# Editing a nanobody against an HPr family phosphocarrier protein

Target, from Desulfosarcina: MSTRTITLQIVNALGLHARPAAQLAQLAGRAKGGVWIARGAEKINAGSLLDILTLGCMQGETITLSADDTADLDILEQMAGLVRSGFGEP

Starting nanobody: QVQLQESGGGLVQPGGSLRLSCAASGSTSSIYATGWYRQVPGKERELVATIFDDDFTVFADSARGRFTISRGNAKNTVYLQMNNLKPEDTAVYYCWSLSRSNLRKVTWGQGTQVTVSS

Modelled complex:
């Protein structure tokens, strides 16, 4: 049984700046259906680099990743992996 | 405030090339990112290419290898070079920019039509 949502904390010092946002958007862009990032009540399309940057998530903030289509759970897990690793940044 | 002016769209045959320009004016020193969206009627918009203030670039998979994005240093202009154009590249292309002074405010150009047809 797979989950359709994953809740994570931003761990890298600079948060969802240019490069992390681009990595997430590229990965989400491969999805067959909608893939989303939420912070609190604000939910945006993860395939939109612009929406990710305007969300403005900082280190320590909590985000929720979700996918509308079960075909995209693999993509959701890969996105979660990027977030958990801090995008390879300190 | 930043204002954006697109140019360079038009009609081109399959396999052809176009170069779009996005000229920024106003408070341009705070620009964080500039890029291009495209909108095909009846389809979801697609973020095509982005260039950041440190010249880092990102491309949609559909554009990778065919399109390049660059900055003209002296003129605050960003170029999208589109090569090997295909009918599916037909869309209105919008330039956009994002300022560090307000990350929640996107400035949009008016759009320029690109049509790829024989």

The site is largely helical. Target L49, L50 and L53 form a hydrophobic patch that meets the binder's framework and its variable loops, the CDRs. Target A18, R19 and A22 lie by CDR2, and target R39 and E42 by CDR3. Numbering is sequential along each chain.

The structures here are computed rather than measured, so read every binding outcome as a prediction. Each round edits the parent sequence, the best binder so far, and is compared with it.

## Round 1: Y32L and L98F

Problem: In CDR1, Y32 hydrogen-bonds to the target's A18 backbone and touches A18 and L53. In CDR3, L98 meets target L50, L53 and T54. Is the Y32L/L98F variant predicted to bind better?

Solution: No, worse, and the parent sequence stays. No reliable pose emerges. Losing tyrosine's hydroxyl or crowding the patch with a ring could be responsible.

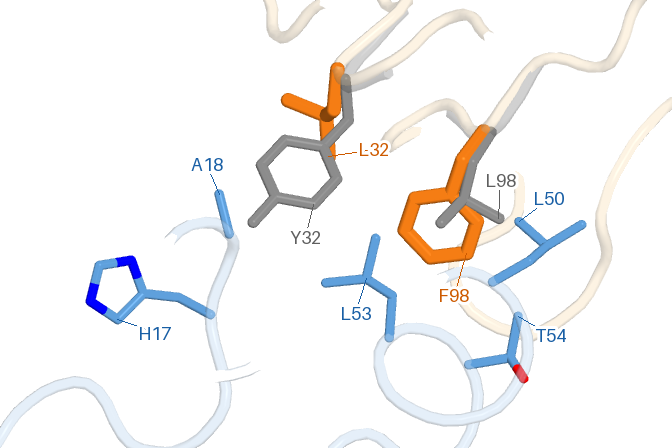
Y32L and L98F overlaid on the parent pose near target A18, L50 and L53, with old side chains gray, new ones orange and target residues blue. Throughout, dashed lines are the polar contacts of just the one model drawn; some don't hold up in repeat predictions, and the text doesn't count them.

## Round 2: V58G and F59Y

Problem: In CDR2, V58 rests on target A22, while F59 grazes target Q26. What would you anticipate from V58G with F59Y?

Solution: A large predicted decline, with the binder's placement uncertain. Glycine removes a packing side chain and may loosen the backbone, though F59Y could contribute.

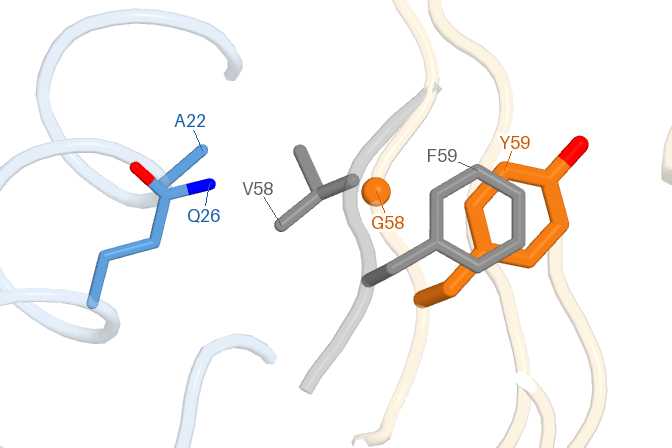
V58G and F59Y beside target A22 and Q26.

## Round 3: F56Q and V58W

Problem: CDR2's F56 lies against target R19, and V58 against target A22. Do F56Q and V58W tighten or loosen predicted binding?

Solution: They loosen it greatly, leaving no dependable contacts. Polar glutamine may replace the aromatic surface poorly, but neither edit is isolated.

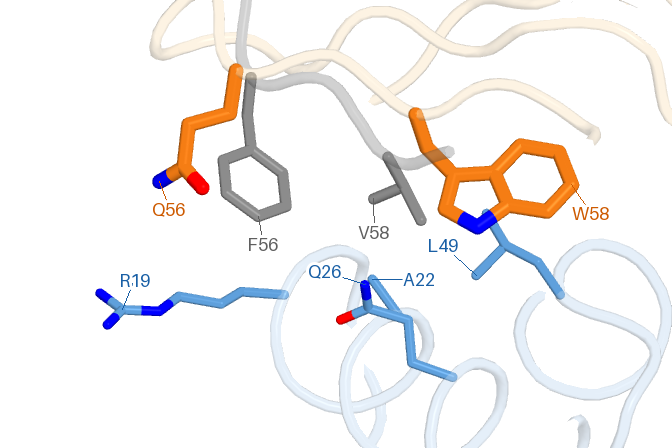
F56Q and V58W near target R19, A22, Q26 and L49.

## Round 4: Y32Q and L103F

Problem: Binder Y32 contacts target A18 and L53, while CDR3's L103 brushes target L53 and T54. Is Y32Q with L103F likely to strengthen binding?

Solution: No, it is predicted to weaken it sharply, and the pose is unresolved. Both Y32 replacements remove the ring, suggesting that it matters, although each has a companion edit.

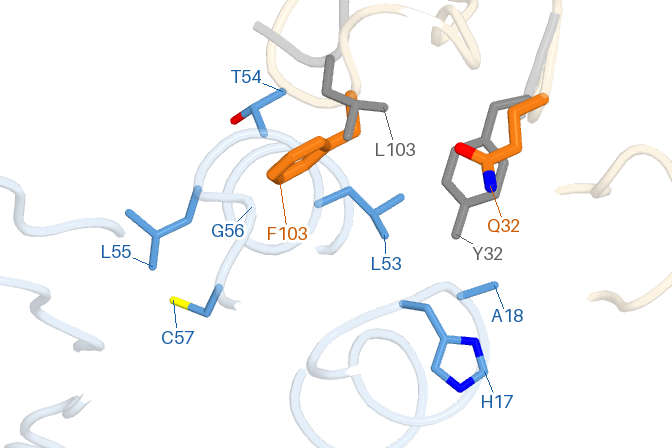
Y32Q and L103F overlaid on the parent pose near target A18, L53 and T54.

## Round 5: L103V and R104N

Problem: Binder L103 skims target L53 and T54. Its neighbour R104 forms a salt bridge with target E42 and hydrogen-bonds to the target's L55 backbone, despite the like-charged target R39 nearby. Would L103V with R104N be a step backward or forward?

Solution: A long step backward in predicted binding, without a trustworthy pose. Short, neutral asparagine cannot keep the salt bridge, a plausible cause.

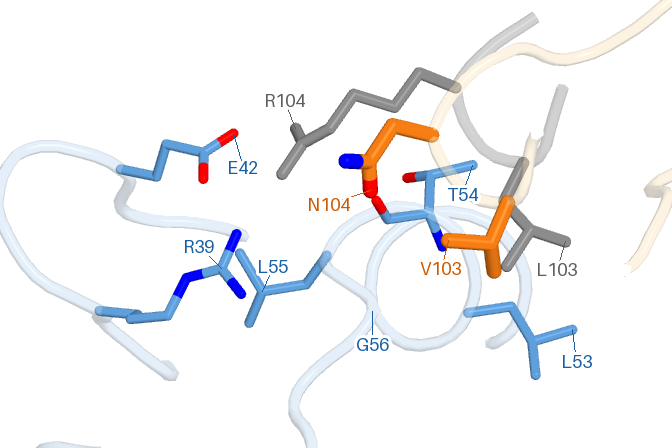
L103V and R104N near target R39, E42 and L55.

## Round 6: V58W and L103R

Problem: Binder V58 touches target A22, and L103 just reaches target L53 and T54. Is V58W with L103R good or bad news?

Solution: Neither: predicted binding is comparable, so the parent sequence stays. W58 contacts target A22 and L49 and hydrogen-bonds to Q26, while R103 only grazes the target. Binder F56 gains target A18, but the binder-to-target contacts Y32–A18 and T50–L49 lose their packing, and Y37–S48 its hydrogen bond. Gains and losses may cancel.

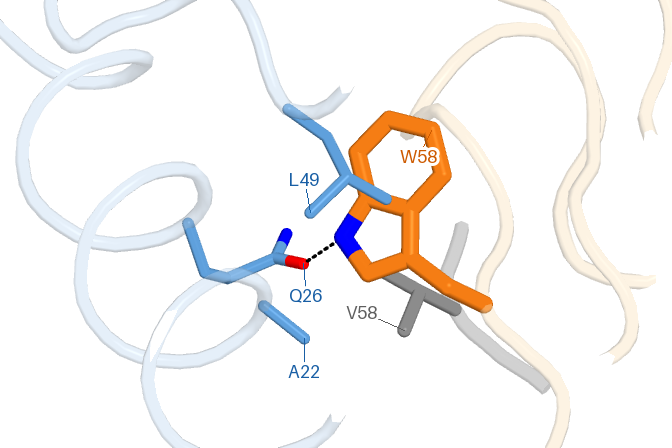
V58W beside target A22, Q26 and L49.

## Round 7: F52W and F59H

Problem: CDR2's F52 sits against target A18, L49 and L53, while F59 brushes target Q26. Is F52W/F59H predicted to be the better binder?

Solution: No, far worse, with no settled placement. Tryptophan may be too large for the space phenylalanine fills, though histidine could share the blame.

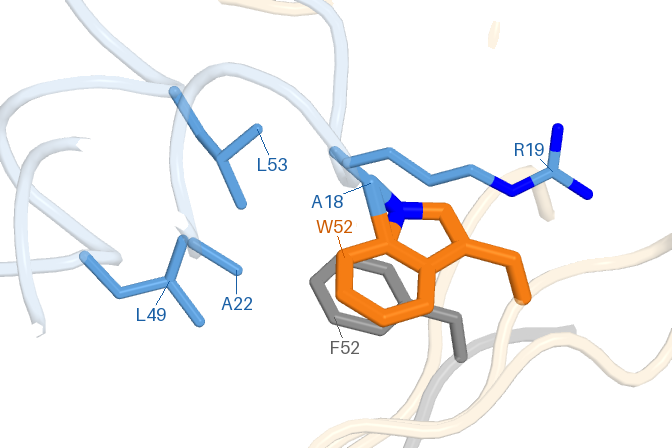
F52W among target A18, L49 and L53.

## Round 8: F56W and V58L

Problem: Binder F56 and V58 meet target R19 and A22, respectively. What would you expect from F56W with V58L?

Solution: A steep predicted decline, and an uncertain pose. Enlarging two nearby side chains together may crowd the target helix.

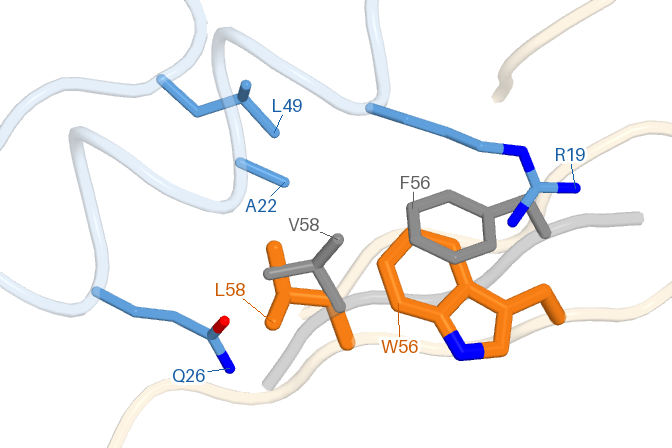
F56W and V58L near target R19, A22 and L49.

## Round 9: V106M

Problem: CDR3's V106 leans on target L50. Is V106M likely to strengthen binding?

Solution: No, predicted binding weakens. Methionine is longer and more flexible than valine and may fit these particular surroundings poorly, but no reliable contacts are available to explain the result.

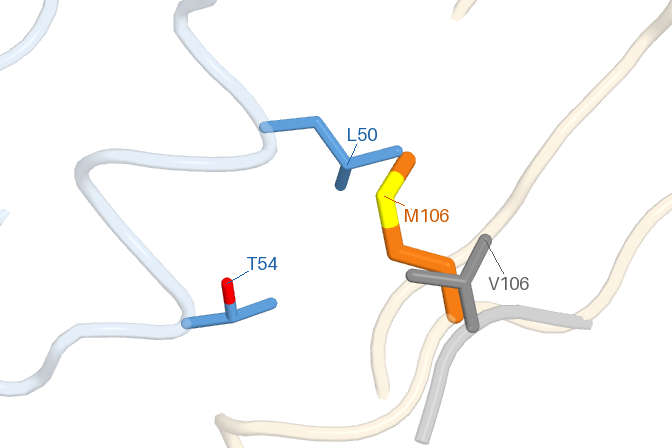
V106M overlaid on the parent pose near target L50 and T54.

## Round 10: W96V and S99T

Problem: In CDR3, W96 presses against target L50, while S99 has no lasting target contact. Would W96V with S99T move binding backward or forward?

Solution: Forward, by prediction, and both edits enter the parent sequence. V96 still meets target L50, and T99 makes no steady contact. Binder L47 gains target L50 and binder F56 gains target A18. Meanwhile, binder Y32 stops packing against target A18 and L53, as does binder Y37 against target L50. Removing tryptophan's bulk may let the surfaces settle together, but neither edit is tested alone.

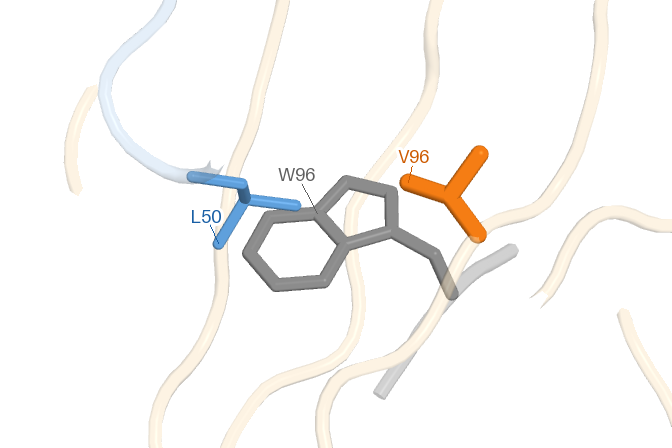
W96V beside target L50.

## Round 11: R104K and V106G

Problem: Binder R104 pairs with target E42 and now hydrogen-bonds to the target's T54 backbone. Binder V106 lightly touches target L50, D51 and T54. Is R104K with V106G good or bad news?

Solution: Very bad news for predicted binding, with the pose unresolved. Lysine keeps the charge, so arginine's reach and hydrogen-bonding geometry may matter, or glycine may destabilize the loop.

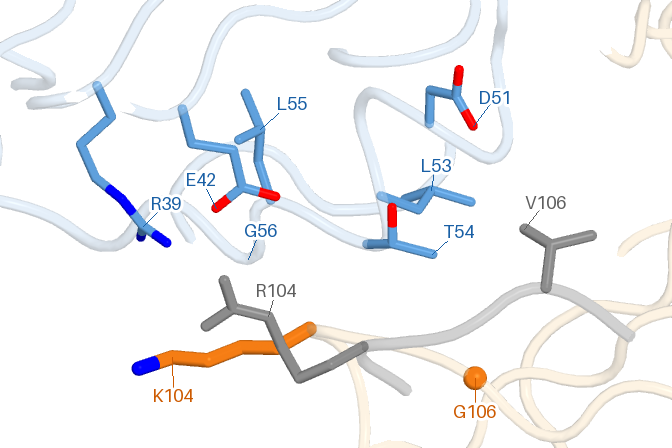
R104K and V106G near target E42, D51 and T54.

## Round 12: T99L and V106M

Problem: Binder T99 lacks a steady target partner, and V106 skims target L50, D51 and T54. Is T99L/V106M predicted to bind better?

Solution: Yes, and both edits join the parent sequence. M106 lies against target L50 and T54, while L99 still lacks a partner. Binder Y37 gains a hydrogen bond to target D51. Binder L47 and T50 gain target S48 and L50, respectively, and binder V96 loses target L50.

Methionine's reach plausibly helps cover the patch. Since V106M alone fares worse in round 9, any benefit seems to depend on binder position 96 or 99, and L99 may itself contribute.

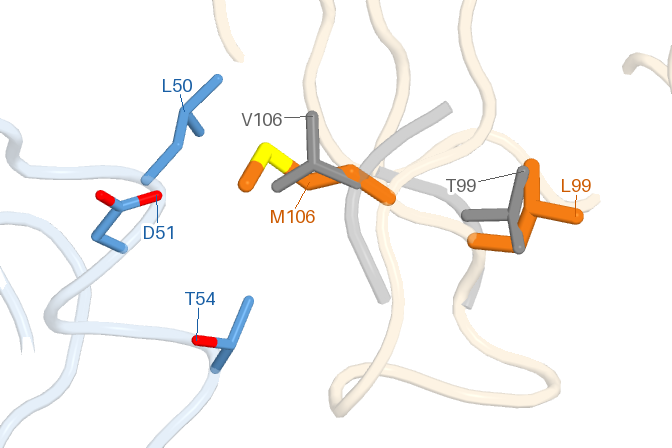
T99L and V106M with target L50, D51 and T54.

## Round 13: L103G and R104E

Problem: Binder L103 grazes target L53 and T54, while R104 engages target E42, T54 and L55. What would you anticipate from L103G with R104E?

Solution: A large predicted decline, without a dependable pose. Glutamate may be repelled by target E42, with target R39 failing to compensate. Glycine could also slacken CDR3.

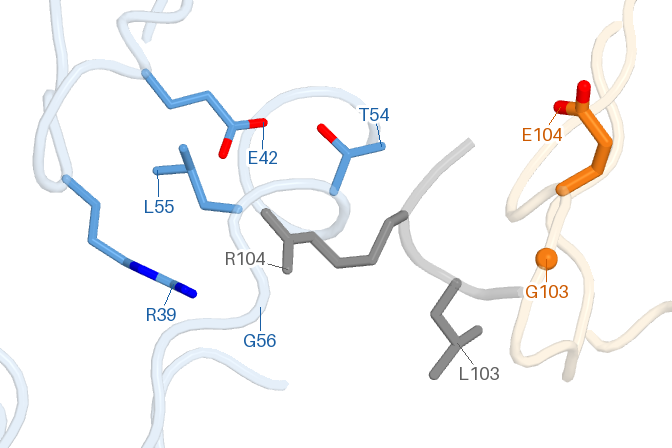
L103G and R104E overlaid on the parent pose near target R39 and E42.

## Round 14: F56W

Problem: Binder F56 now rests on target A18, R19 and A22. Does F56W tighten or loosen predicted binding?

Solution: It tightens it, and enters the parent sequence. W56 keeps target A18 and A22 but leaves R19, and framework D61 gains a salt bridge with target R30. The broader ring may suit the flat surface these alanines offer. The decline in round 8 could therefore reflect V58L or the earlier CDR3.

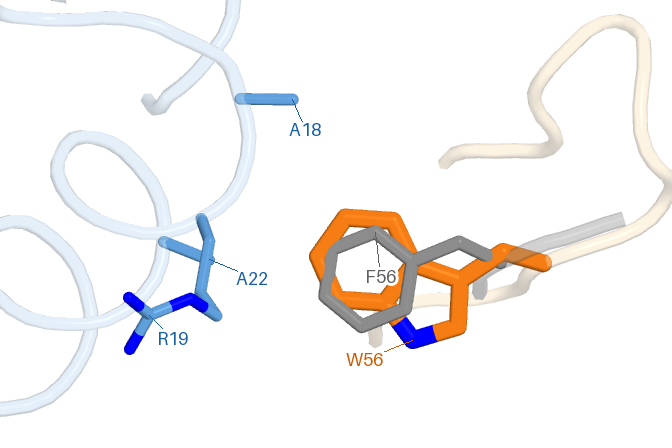
F56W beside target A18, R19 and A22.

## Round 15: L98Y and R104H

Problem: Binder L98 contacts target L50 and L53, while R104 holds target E42, T54 and L55. Is L98Y with R104H likely to strengthen binding?

Solution: No, predicted binding is far weaker, and the pose changes. Y98 meets target A18 and L53, and H104 meets target G56 and M58. The lost salt bridge or tyrosine's bulk could drive the shift.

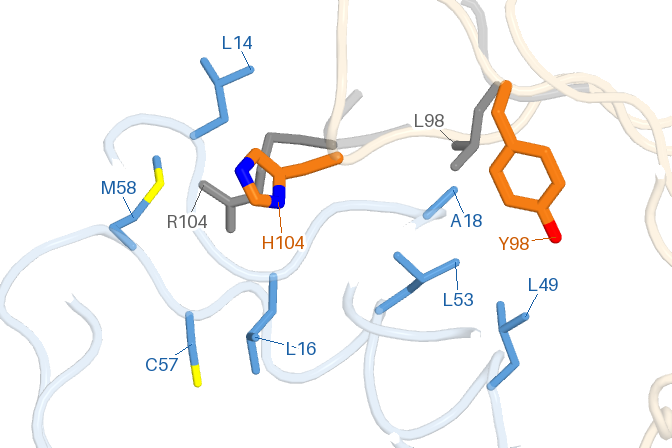
L98Y and R104H near target A18, L53 and M58, with the old binder overlaid on the new pose.

## Round 16: V58A and R104Y

Problem: Binder V58 touches target A22 and L49, and R104 engages target E42, T54 and L55. Would V58A with R104Y be a step backward or forward?

Solution: Far backward, by prediction. A58 only brushes target L49. Y104 keeps target L55 but loses the salt bridge and backbone hydrogen bond. Losses at both positions may contribute.

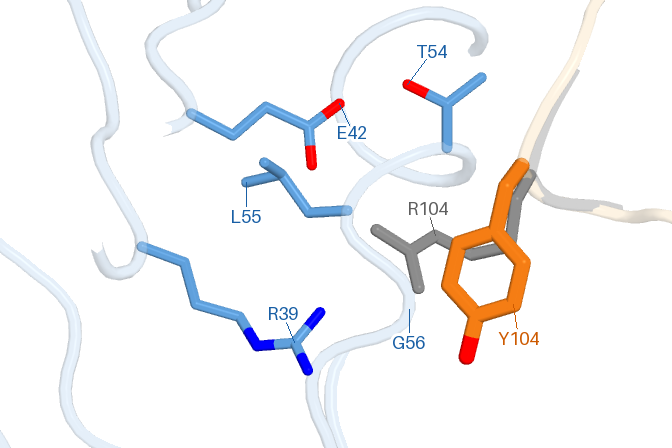
R104Y near target E42, T54 and L55.

## Round 17: G35I

Problem: CDR1's G35 makes slight contact with target L50. Is G35I good or bad news?

Solution: Very bad news for predicted binding, and the binder has no clear placement. Branched isoleucine probably takes up room that target L50 needs.

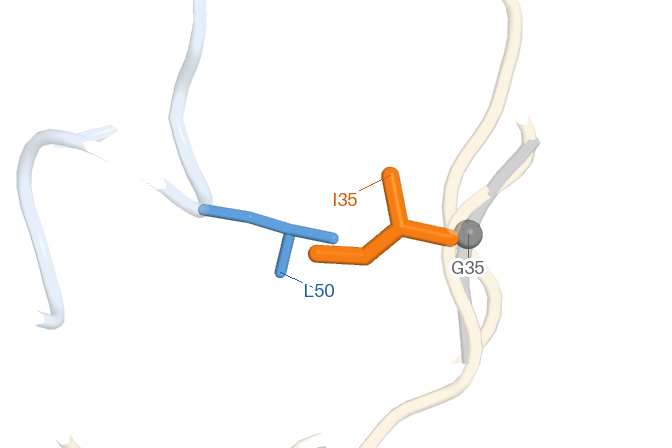
G35I overlaid on the parent pose beside target L50.

## The design with F56W, W96V, S99L and V106M

The best design comes from round 14. It is predicted to bind far better than the start, with a confidently modelled interface.

Final sequence: QVQLQESGGGLVQPGGSLRLSCAASGSTSSIYATGWYRQVPGKERELVATIFDDDWTVFADSARGRFTISRGNAKNTVYLQMNNLKPEDTAVYYCVSLLRSNLRKMTWGQGTQVTVSS

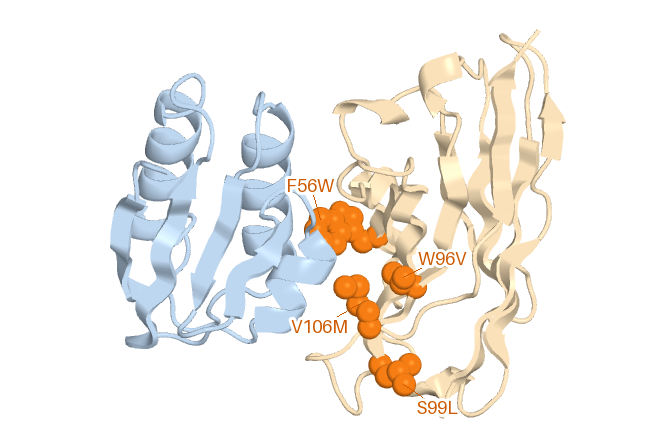
The final complex, with the target pale blue, the binder pale orange and the changed side chains as orange spheres.

## What this target wants

The predictions favor hydrophobic cover for target L49, L50 and L53, supplied by binder L47, T50, F52, L98 and M106. They also favor leaving room near target L50, with glycine at binder position 35 and perhaps valine at 96. Methionine at 106 is supported only alongside V96 and L99. Over target A18 and A22, they favor a broad aromatic at binder position 56, with valine retained at 58.

Polar contacts surround this core. Binder Y37 hydrogen-bonds to target S48 and D51, while binder R45, D61 and R104 form salt bridges with target D51, R30 and E42, respectively.

The predictions argue for keeping R104, since every variant replacing it fares far worse, though always with a second edit. They disfavor bulk at binder position 35 and, less certainly because those edits are paired, replacing Y32, enlarging F52 or L98, or shrinking V58.